What shapes a minibinder's fit to a DUF3866 family protein

The starting design is a 64-residue minibinder that rests its strands and loops against a DUF3866 family protein from Promicromonosporaceae, or possibly one domain of that protein. Every structure and every shift in binding described here comes from computation, not from experiment.

Target sequence: MITWRTATVVSHAKAWTGAQELNVKLHTPLPGRPDDPHATVRALAYTQLVGTPHPGDHVLLNVSALARGLGTGGYALVVGLGQDSVAGP

Starting binder sequence: ERTIRALEDAILESFTKDGTLTVRDGSRRYTFTNAVQEYADDGTISYFLARENGVIYVIEARFQ

The two are predicted to dock like this:
């Protein structure tokens, strides 16, 4: 099951060809971490797919890998910008 | 302005380093040519992002 979150971009971090790492502040805590309701986490935007988010922008994230505690990467994935919408089933 | 669609509980058929991803969601097979893998876990579930026809696909896929 995909776990979705919205967040506000705090800052840009590293960048490389086609990718922008971000620091983002979650609007709702990660599953299993209700004690950190506004966590700042790392997110990754593949800019040819979603564009480049800027500080202050709202982003939609897939946080499933981060929430599962998987040992590689540790990123939330940017899947959309503030104007984008998730289609219903 | 873009539509985002989720494919949950898909079966991963193939993913190559050039970004070609094939998954099955029930009886329907999807092929994407610009996919990125966000995170491969230890062999059970992977997450992908792809775009096709102006739609962004977020894909949860597992090996058979």
């Amino acid at each position: 099951m995909i776990t979705w979150r919205t967040a506000t971009v705090v800052s840009h971090a590293k960048a490389w060809t086609g990718a922008q790492e971000l620091n983002v502040k979650l609007h709702t805590p990660l599953p299993g971490r209700p004690d950190d309701p506004h966590a700042t986490v790392r997110a990754l935007a593949y800019t040819q797919l979603v564009g480049t988010p800027h500080p202050g922008d709202h982003v939609l994230l897939n946080v499933s890998a981060l929430a599962r505690g998987l040992g590689t990467g540790g990123y939330a994935l940017v899947v959309g910008l503030g104007q984008d919408s998730v289609a219903g089933p | 302005e873009r539509t985002i669609r989720a494919l949950e509980d898909a079966i991963l058929e193939s993913f190559t380093k050039d970004g070609t991803l094939t998954v099955r969601d029930g009886s329907r097979r999807y092929t994407f040519t610009n996919a990125v893998q966000e995170y491969a876990d230890d062999g059970t579930i992977s997450y992908f992002l792809a775009r096709e026809n102006g739609v962004i696909y977020v894909i949860e896929a597992r090996f058979q």

The binder's first strand runs alongside the target's C-terminal segment. There, binder I4 makes backbone hydrogen bonds with target S85 and A87 and lies against target W4, V79 and V86, while binder R2 forms a salt bridge with target D84. Binder V36, L49 and V58 cover a largely nonpolar surface that includes target Y46, L49, L77 and V79. Around it, binder Y47 meets the target helix at S64, A65 and R68, binder R51 hydrogen-bonds to the backbone of target Q48 and L49, and binder E8 and E60 meet the target's N-terminus. All mutations below are in the binder.

What does I4M/L49V do to the starting design? It is predicted to be severely damaging. Binder I4, on the first strand, and binder L49, on the sixth, both originally touch target V79, and the mutant has no reliable pose in which to look for new contacts. Methionine is more flexible than isoleucine and valine is shorter than leucine, so staying hydrophobic may not be enough when the shape changes. Either mutation could be responsible, and the starting design is kept.

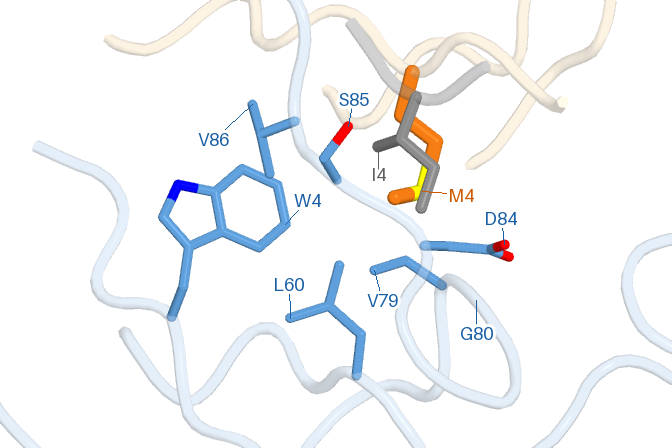
Binder I4M near target W4, V79 and V86, with the old side chain in gray, the new one in orange and target residues in blue. Only one of the repeated predictions is pictured each time, with dashes for its possible hydrogen bonds; the text follows the consensus of the predictions, so the two can differ.

How does V36F/Y39H, on the fifth strand, compare with the start? The pair is computed to be unfavorable. Binder F36 touches the same target residues as the valine, Y46 and L49, whereas H39 gives up the tyrosine's contact with target A65. Binder R51 also loses its hydrogen bond to target L49, and binder Y47 parts from target R68. The bulkier ring at 36 may nudge its neighbors out of place, though the histidine could contribute too.

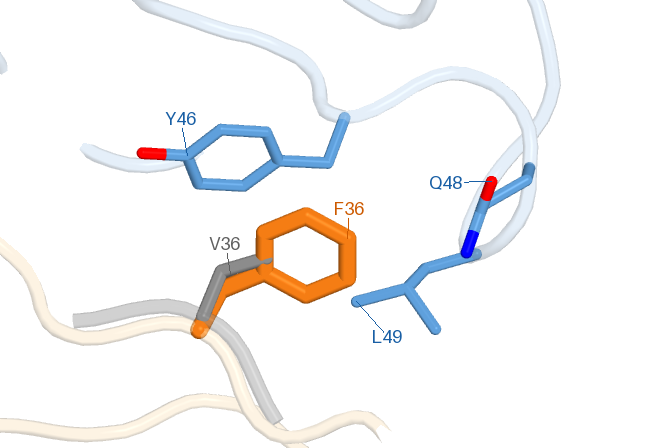
Binder V36F beside target Y46, Q48 and L49.

What happens with T44S/L49A/V58L? The predicted damage is heavy, and the binder no longer settles into a dependable pose. Its loop residue T44 only grazes target R68 at the start, so the likelier causes are in the nonpolar center. Alanine at 49 removes most of a side chain that covers target L49, L77 and V79, and leucine at 58 adds bulk beside target W4 and N62.

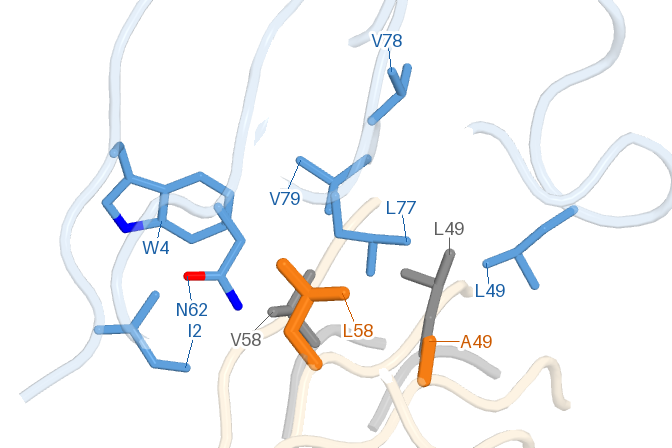
Binder V58L and L49A with target W4, L49, N62, L77 and V79.

How does the binder respond to V36I/Y47L? This design is computed to be less favorable than the start. Binder I36 keeps the contacts with target Y46 and L49, but L47 only brushes target N62 and A65, where the tyrosine lies against S64, A65 and R68. A broad ring probably covers this helix better than leucine can, although the two mutations are not separated. A new salt bridge from binder E60 to target R68 does not make up the difference.

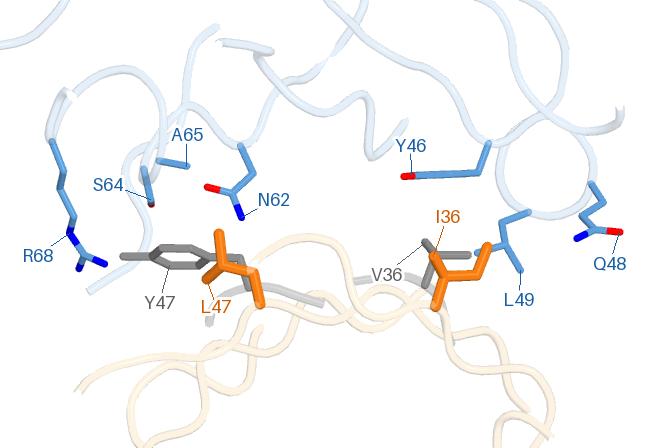
Binder Y47L and V36I with target Y46, L49, S64, A65 and R68.

What is the effect of R5K/A6G/Y39F? It is predicted to be tolerated, with no real gain, so the start remains the best design so far. On the first strand, binder K5 drops the arginine's contact with target A87, and G6 keeps little of the alanine's contact with target W4. Binder F39 still rests on target A65, which suggests that the tyrosine's hydroxyl is dispensable.

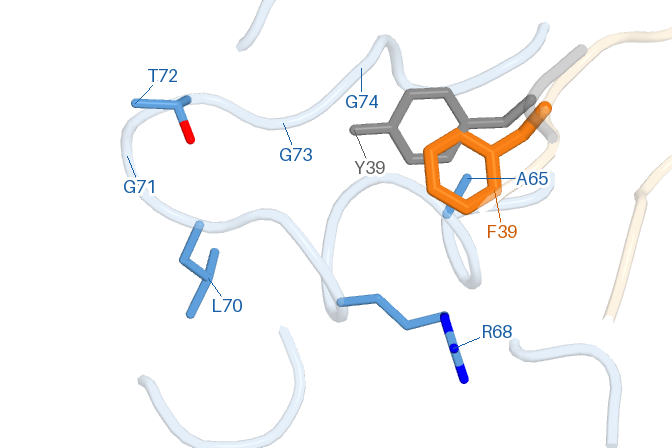
Binder Y39F near target A65, R68 and L70.

Where does N34M/E60L leave the design? The computed effect is about neutral. Binder M34, in a loop, sits against target L49, which the asparagine hardly reaches. Binder L60, on the seventh strand, stays on target M1 and I2 but cannot make the glutamate's hydrogen bond to the M1 backbone, and binder E8 loses touch with M1. The gains and losses may cancel, or each may be small.

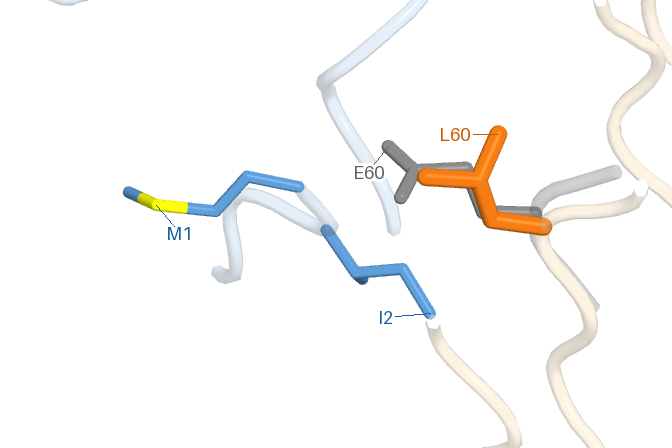
Binder E60L beside target M1 and I2.

What follows from I4F/V36W? The result is computed to be strongly unfavorable. Binder F4 touches target V79 and G80, but the isoleucine's backbone hydrogen bonds to target S85 and A87 are gone, and binder R2 loses its hold on target V50. Binder W36 meets only the target residues that valine already does. The pattern suggests that a ring at 4 pries the first strand from its partner, with the tryptophan possibly adding strain.

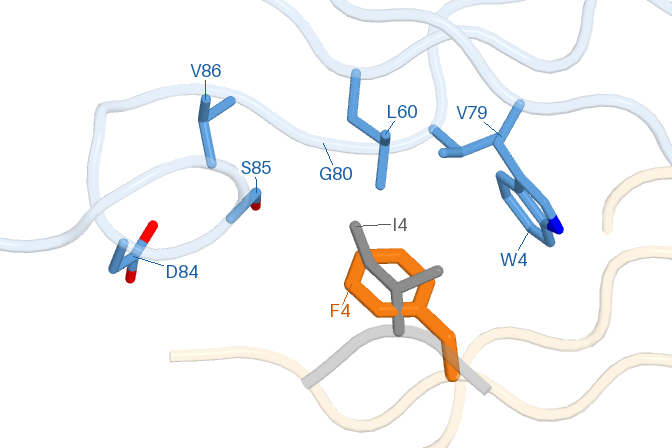
Binder I4F among target W4, V79, G80, S85 and V86.

How does E1Q/Y39P fare? The prediction is that both are tolerated together, without benefit. Binder Q1 rests against target Q83 in place of the glutamate's hydrogen bonds with Q83 and D84. Binder P39 touches target L44 instead of A65, and binder Y47 again parts from target R68. Since even proline is accepted, a ring on A65 from position 39 appears unnecessary.

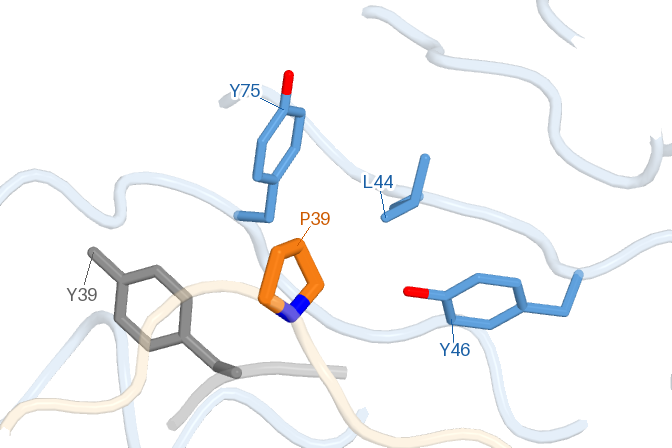
Binder Y39P near target L44, Y46 and Y75, with the old binder laid onto the new pose.

What does I45R/V58A change? Predicted binding stays about the same. Binder R45, on the sixth strand, puts a positive charge near target R68, which the isoleucine only skims. Binder A58 keeps target W4 and V79 but no longer reaches I2 or N62, and binder I4 and A6 both come away from target W4. Those contacts seem expendable, though repulsion at 45 could be masking a benefit at 58.

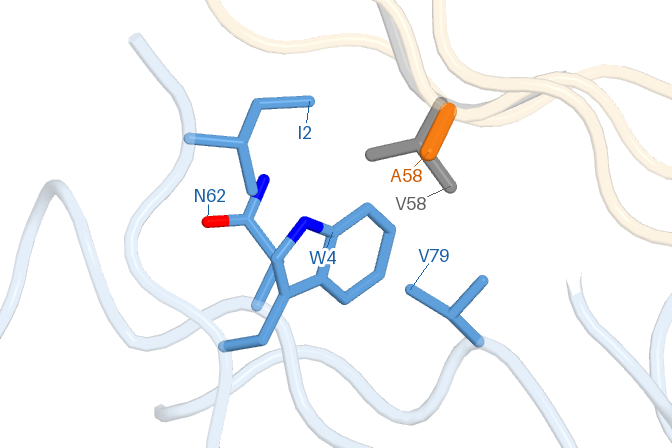
Binder V58A with target I2, W4, N62 and V79.

What about E1R/A40L? This pair is also computed to be neutral. Binder R1 lies against target Q83 and hydrogen-bonds to it, replacing the glutamate's backbone bonds, while loop position 40 has no lasting target contact as either alanine or leucine. With negative, uncharged and positive residues all accepted at position 1, charge there seems to matter little.

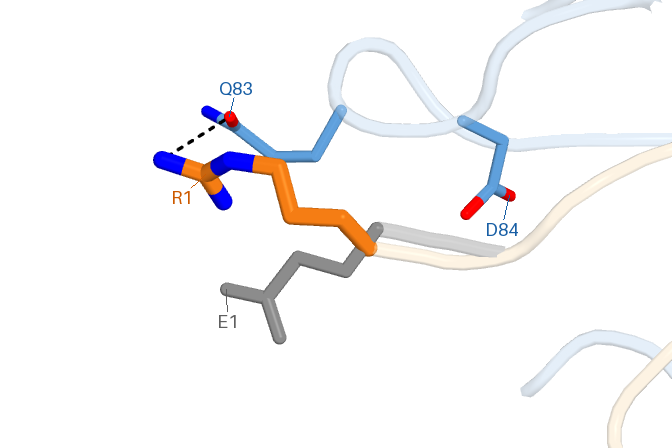
Binder E1R beside target Q83 and D84.

How does T3R/V58A compare with the start? It is predicted to be tolerated but no better. Binder R3 loses the threonine's contact with target A87, binder A58 again touches just target W4 and V79, and binder Y47 gains a hydrogen bond to target R68. Neighboring side chains on a strand point in opposite directions, which may be why position 3 can change so much while sitting next to the enclosed I4.

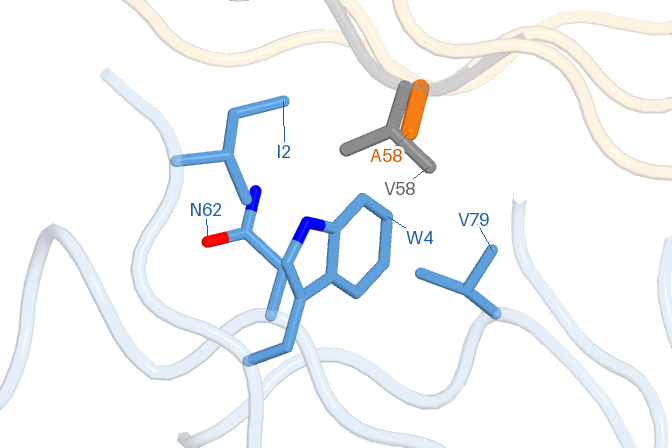
Binder V58A near target I2, W4, N62 and V79.

What comes of E1Q/L12V/V58A? The combination is predicted to be advantageous, and it becomes the best design so far, with all three mutations carried forward. Binder Q1 rests on target Q83 and A58 on target W4 and V79, as in earlier designs, while position 12, on the second strand, has no regular target contact before or after. Binder N34 gains target L49, but binder R51 loses its bond to target Q48. These contacts do not explain the gain. E1Q and V58A each appeared in neutral designs, so L12V may act through the binder's own fold, or the mutations may work only together.

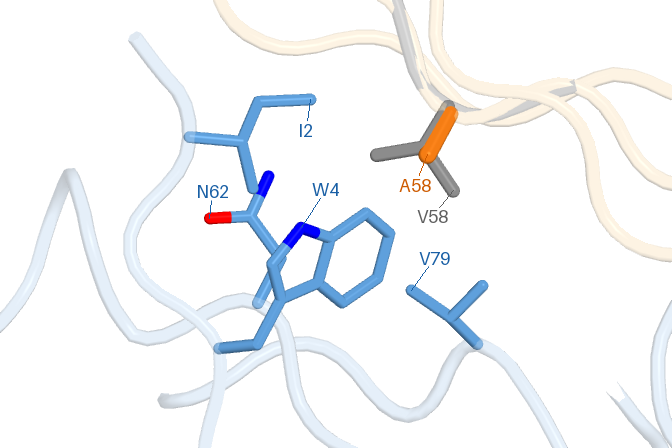
Binder V58A and target residues I2, W4, N62 and V79.

What does adding T33P/E38Q do? It is computed to be favorable, and both mutations join the best design so far. In the preceding design, binder E38 on the fifth strand only skirts target A65, Y75 and L77. Q38 settles against A65 and hydrogen-bonds to the Y75 backbone, and binder R51 regains its bond to target Q48. An uncharged amide can donate a hydrogen bond and is easier to bury than a carboxylate, which plausibly suits this spot. Binder P33 makes no stable target contact but might stiffen its loop, so the credit cannot be assigned to one mutation.

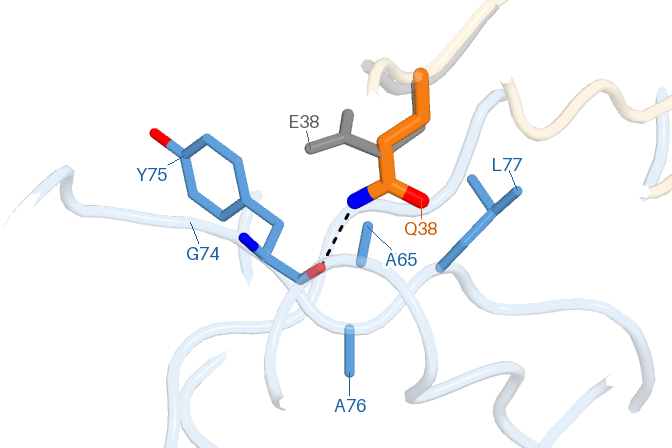
Binder E38Q with target A65, Y75 and L77.

How does E8Q/D41E/R51Y affect this design? It is predicted to be damaging and is not kept. Binder Q8 preserves the glutamate's contacts with target M1 and I2, and loop residue 41 shifts from target G69 to L70. Binder Y51 leans on target L49 but loses the arginine's hydrogen bonds to the Q48 and L49 backbone. That is the most visible loss and a likely cause, since arginine can donate to several backbone carbonyls at once.

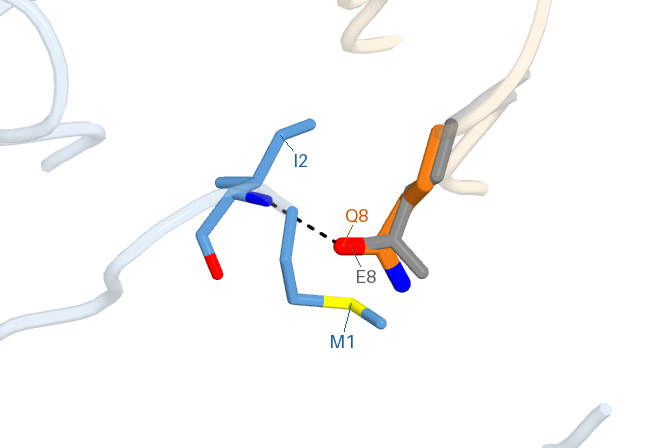
Binder E8Q beside target M1 and I2.

What is the outcome of R2M/I4W? It is computed to be highly unfavorable. Binder W4 spreads over more of the target, including L60, G88 and P89, yet lacks the isoleucine's backbone hydrogen bonds to target S85 and A87. Binder M2 makes only glancing contact with target L49 and D84, giving up the arginine's salt bridge and hydrogen bonds. Extra nonpolar contact apparently cannot replace this polar network.

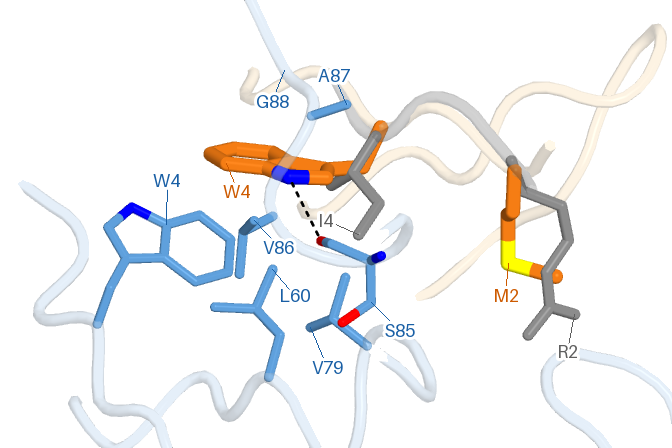
Binder I4W and R2M with target W4, L60, V79, S85, V86 and A87.

Where does E8D/D9N/A58V lead? The prediction is unfavorable relative to the best design so far. The shorter binder D8 scarcely reaches target M1 and I2 and loses the hydrogen bond to the I2 backbone, while loop position 9 stays out of steady contact. Restoring binder V58 recovers target I2 and N62 and returns binder I4 and A6 to target W4, yet the design still falls behind. Lost reach at 8 is a plausible cause, though the valine may also count against it.

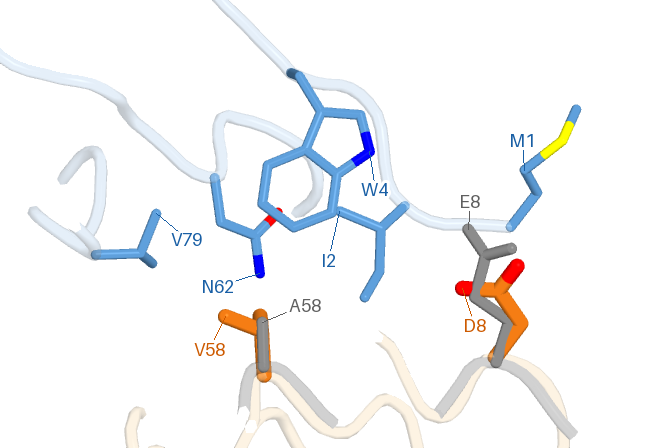
Binder A58V and E8D with target M1, I2, W4, N62 and V79.

What happens with Q38M/R51Q? This pair is predicted to be damaging. Binder M38 lies on target Y75 and L77 but has no amide to bond with the Y75 backbone. Binder Q51 is shorter than arginine and just brushes target L49, leaving the bonds to the Q48 and L49 backbone unmade. Both mutations remove hydrogen bonds to the target's main chain, and either loss could explain the decline.

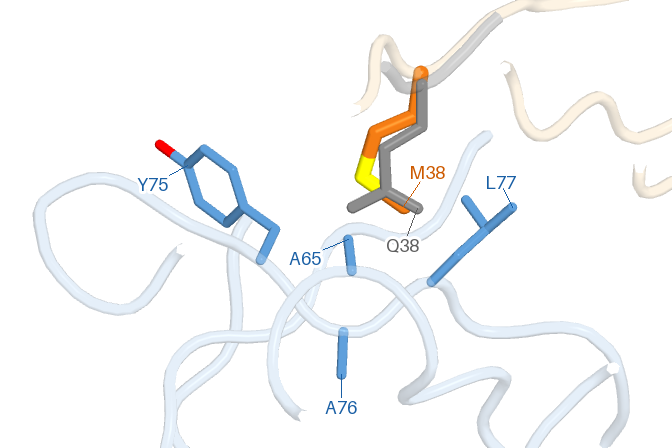
Binder Q38M with target A65, Y75 and L77.

How does the design take I4L/L49R? The computed effect is severely unfavorable, with no trustworthy pose remaining. Arginine at binder position 49 would bring a charge to where leucine covers target L49 and V79, which is probably costly. Leucine at 4 matches isoleucine in size but branches differently and may fit less well against target V79 and V86, although its own effect is unknown.

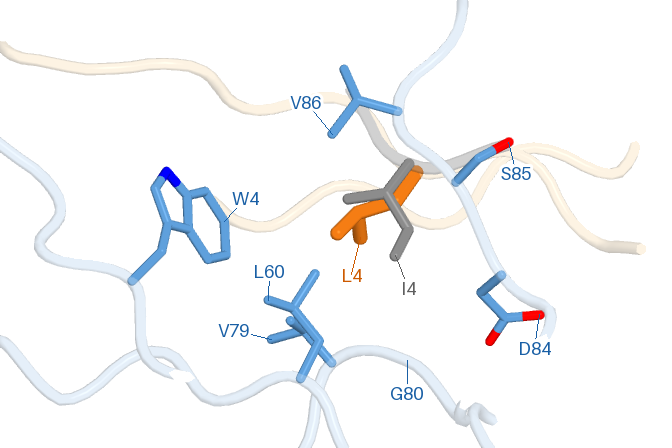
Binder I4L among target W4, V79, S85 and V86.

What does Q1W/N34Q do? It is predicted to be very damaging. Binder W1 loses the glutamine's contact with target Q83 and finds no stable replacement, Q34 grazes target L49 just as the asparagine does, and binder A58 comes off target V79. The large ring may shift how the binder sits, but these modest contact changes do not account for so large a decline.

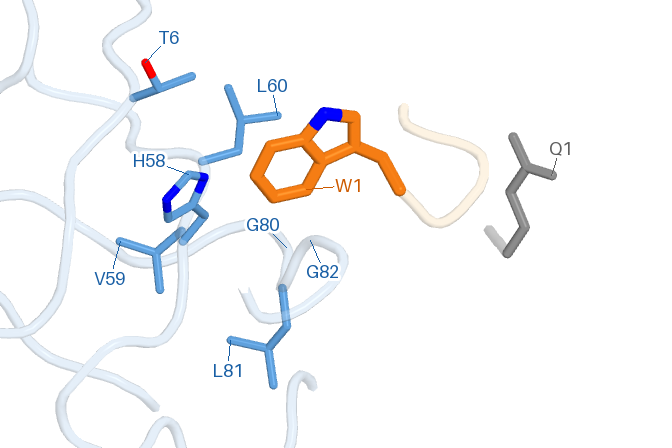
Binder Q1W near target H58, L60, G80 and L81, with the old binder laid onto the new pose.

The best design overall carries E1Q/L12V/T33P/E38Q/V58A. It is predicted to be far more favorable than the start, and its interface is modelled with confidence.

Final binder sequence: QRTIRALEDAIVESFTKDGTLTVRDGSRRYTFPNAVQQYADDGTISYFLARENGVIYAIEARFQ

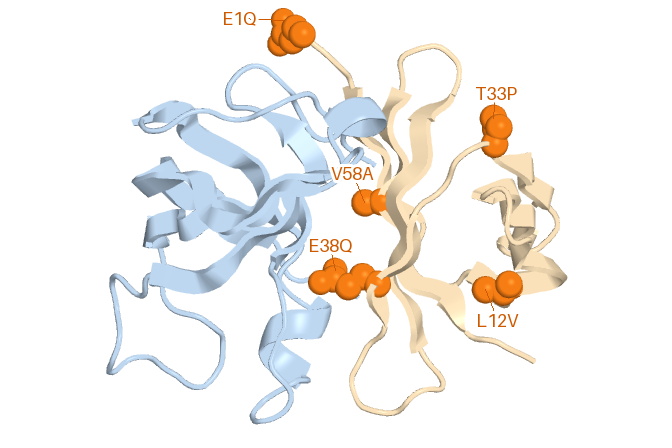
The whole final complex, with the target in pale blue, the binder in pale orange and the side chains that differ from the start as orange spheres.

Since mutations always came in groups, the preferences at single positions are inferences. The predictions favor a binder whose first strand pairs with target S85 and A87, with isoleucine at 4 and leucine at 49 against the nonpolar surface around target V79. Every design that altered either residue is computed to be far less favorable. Nearby, they favor small nonpolar side chains: valine at 36, and alanine at 58, where valine also serves.

Around that center, the predictions favor side chains that can reach and hydrogen-bond to the target's backbone: arginine at 2, which also pairs with target D84, arginine at 51, glutamine at 38 and a residue of glutamate's length at 8. They also favor tyrosine at 47 against the target helix. Binder positions 3, 5, 6, 39, 40, 45 and 60 appear more forgiving, and V12 and P33 belong to the best design without steadily touching the target. The changes to avoid, by these predictions, are large rings at 1, 4 or 36, a smaller or charged residue at 49, and trading hydrogen bonds to the target's backbone for nonpolar contact at 2, 38 or 51.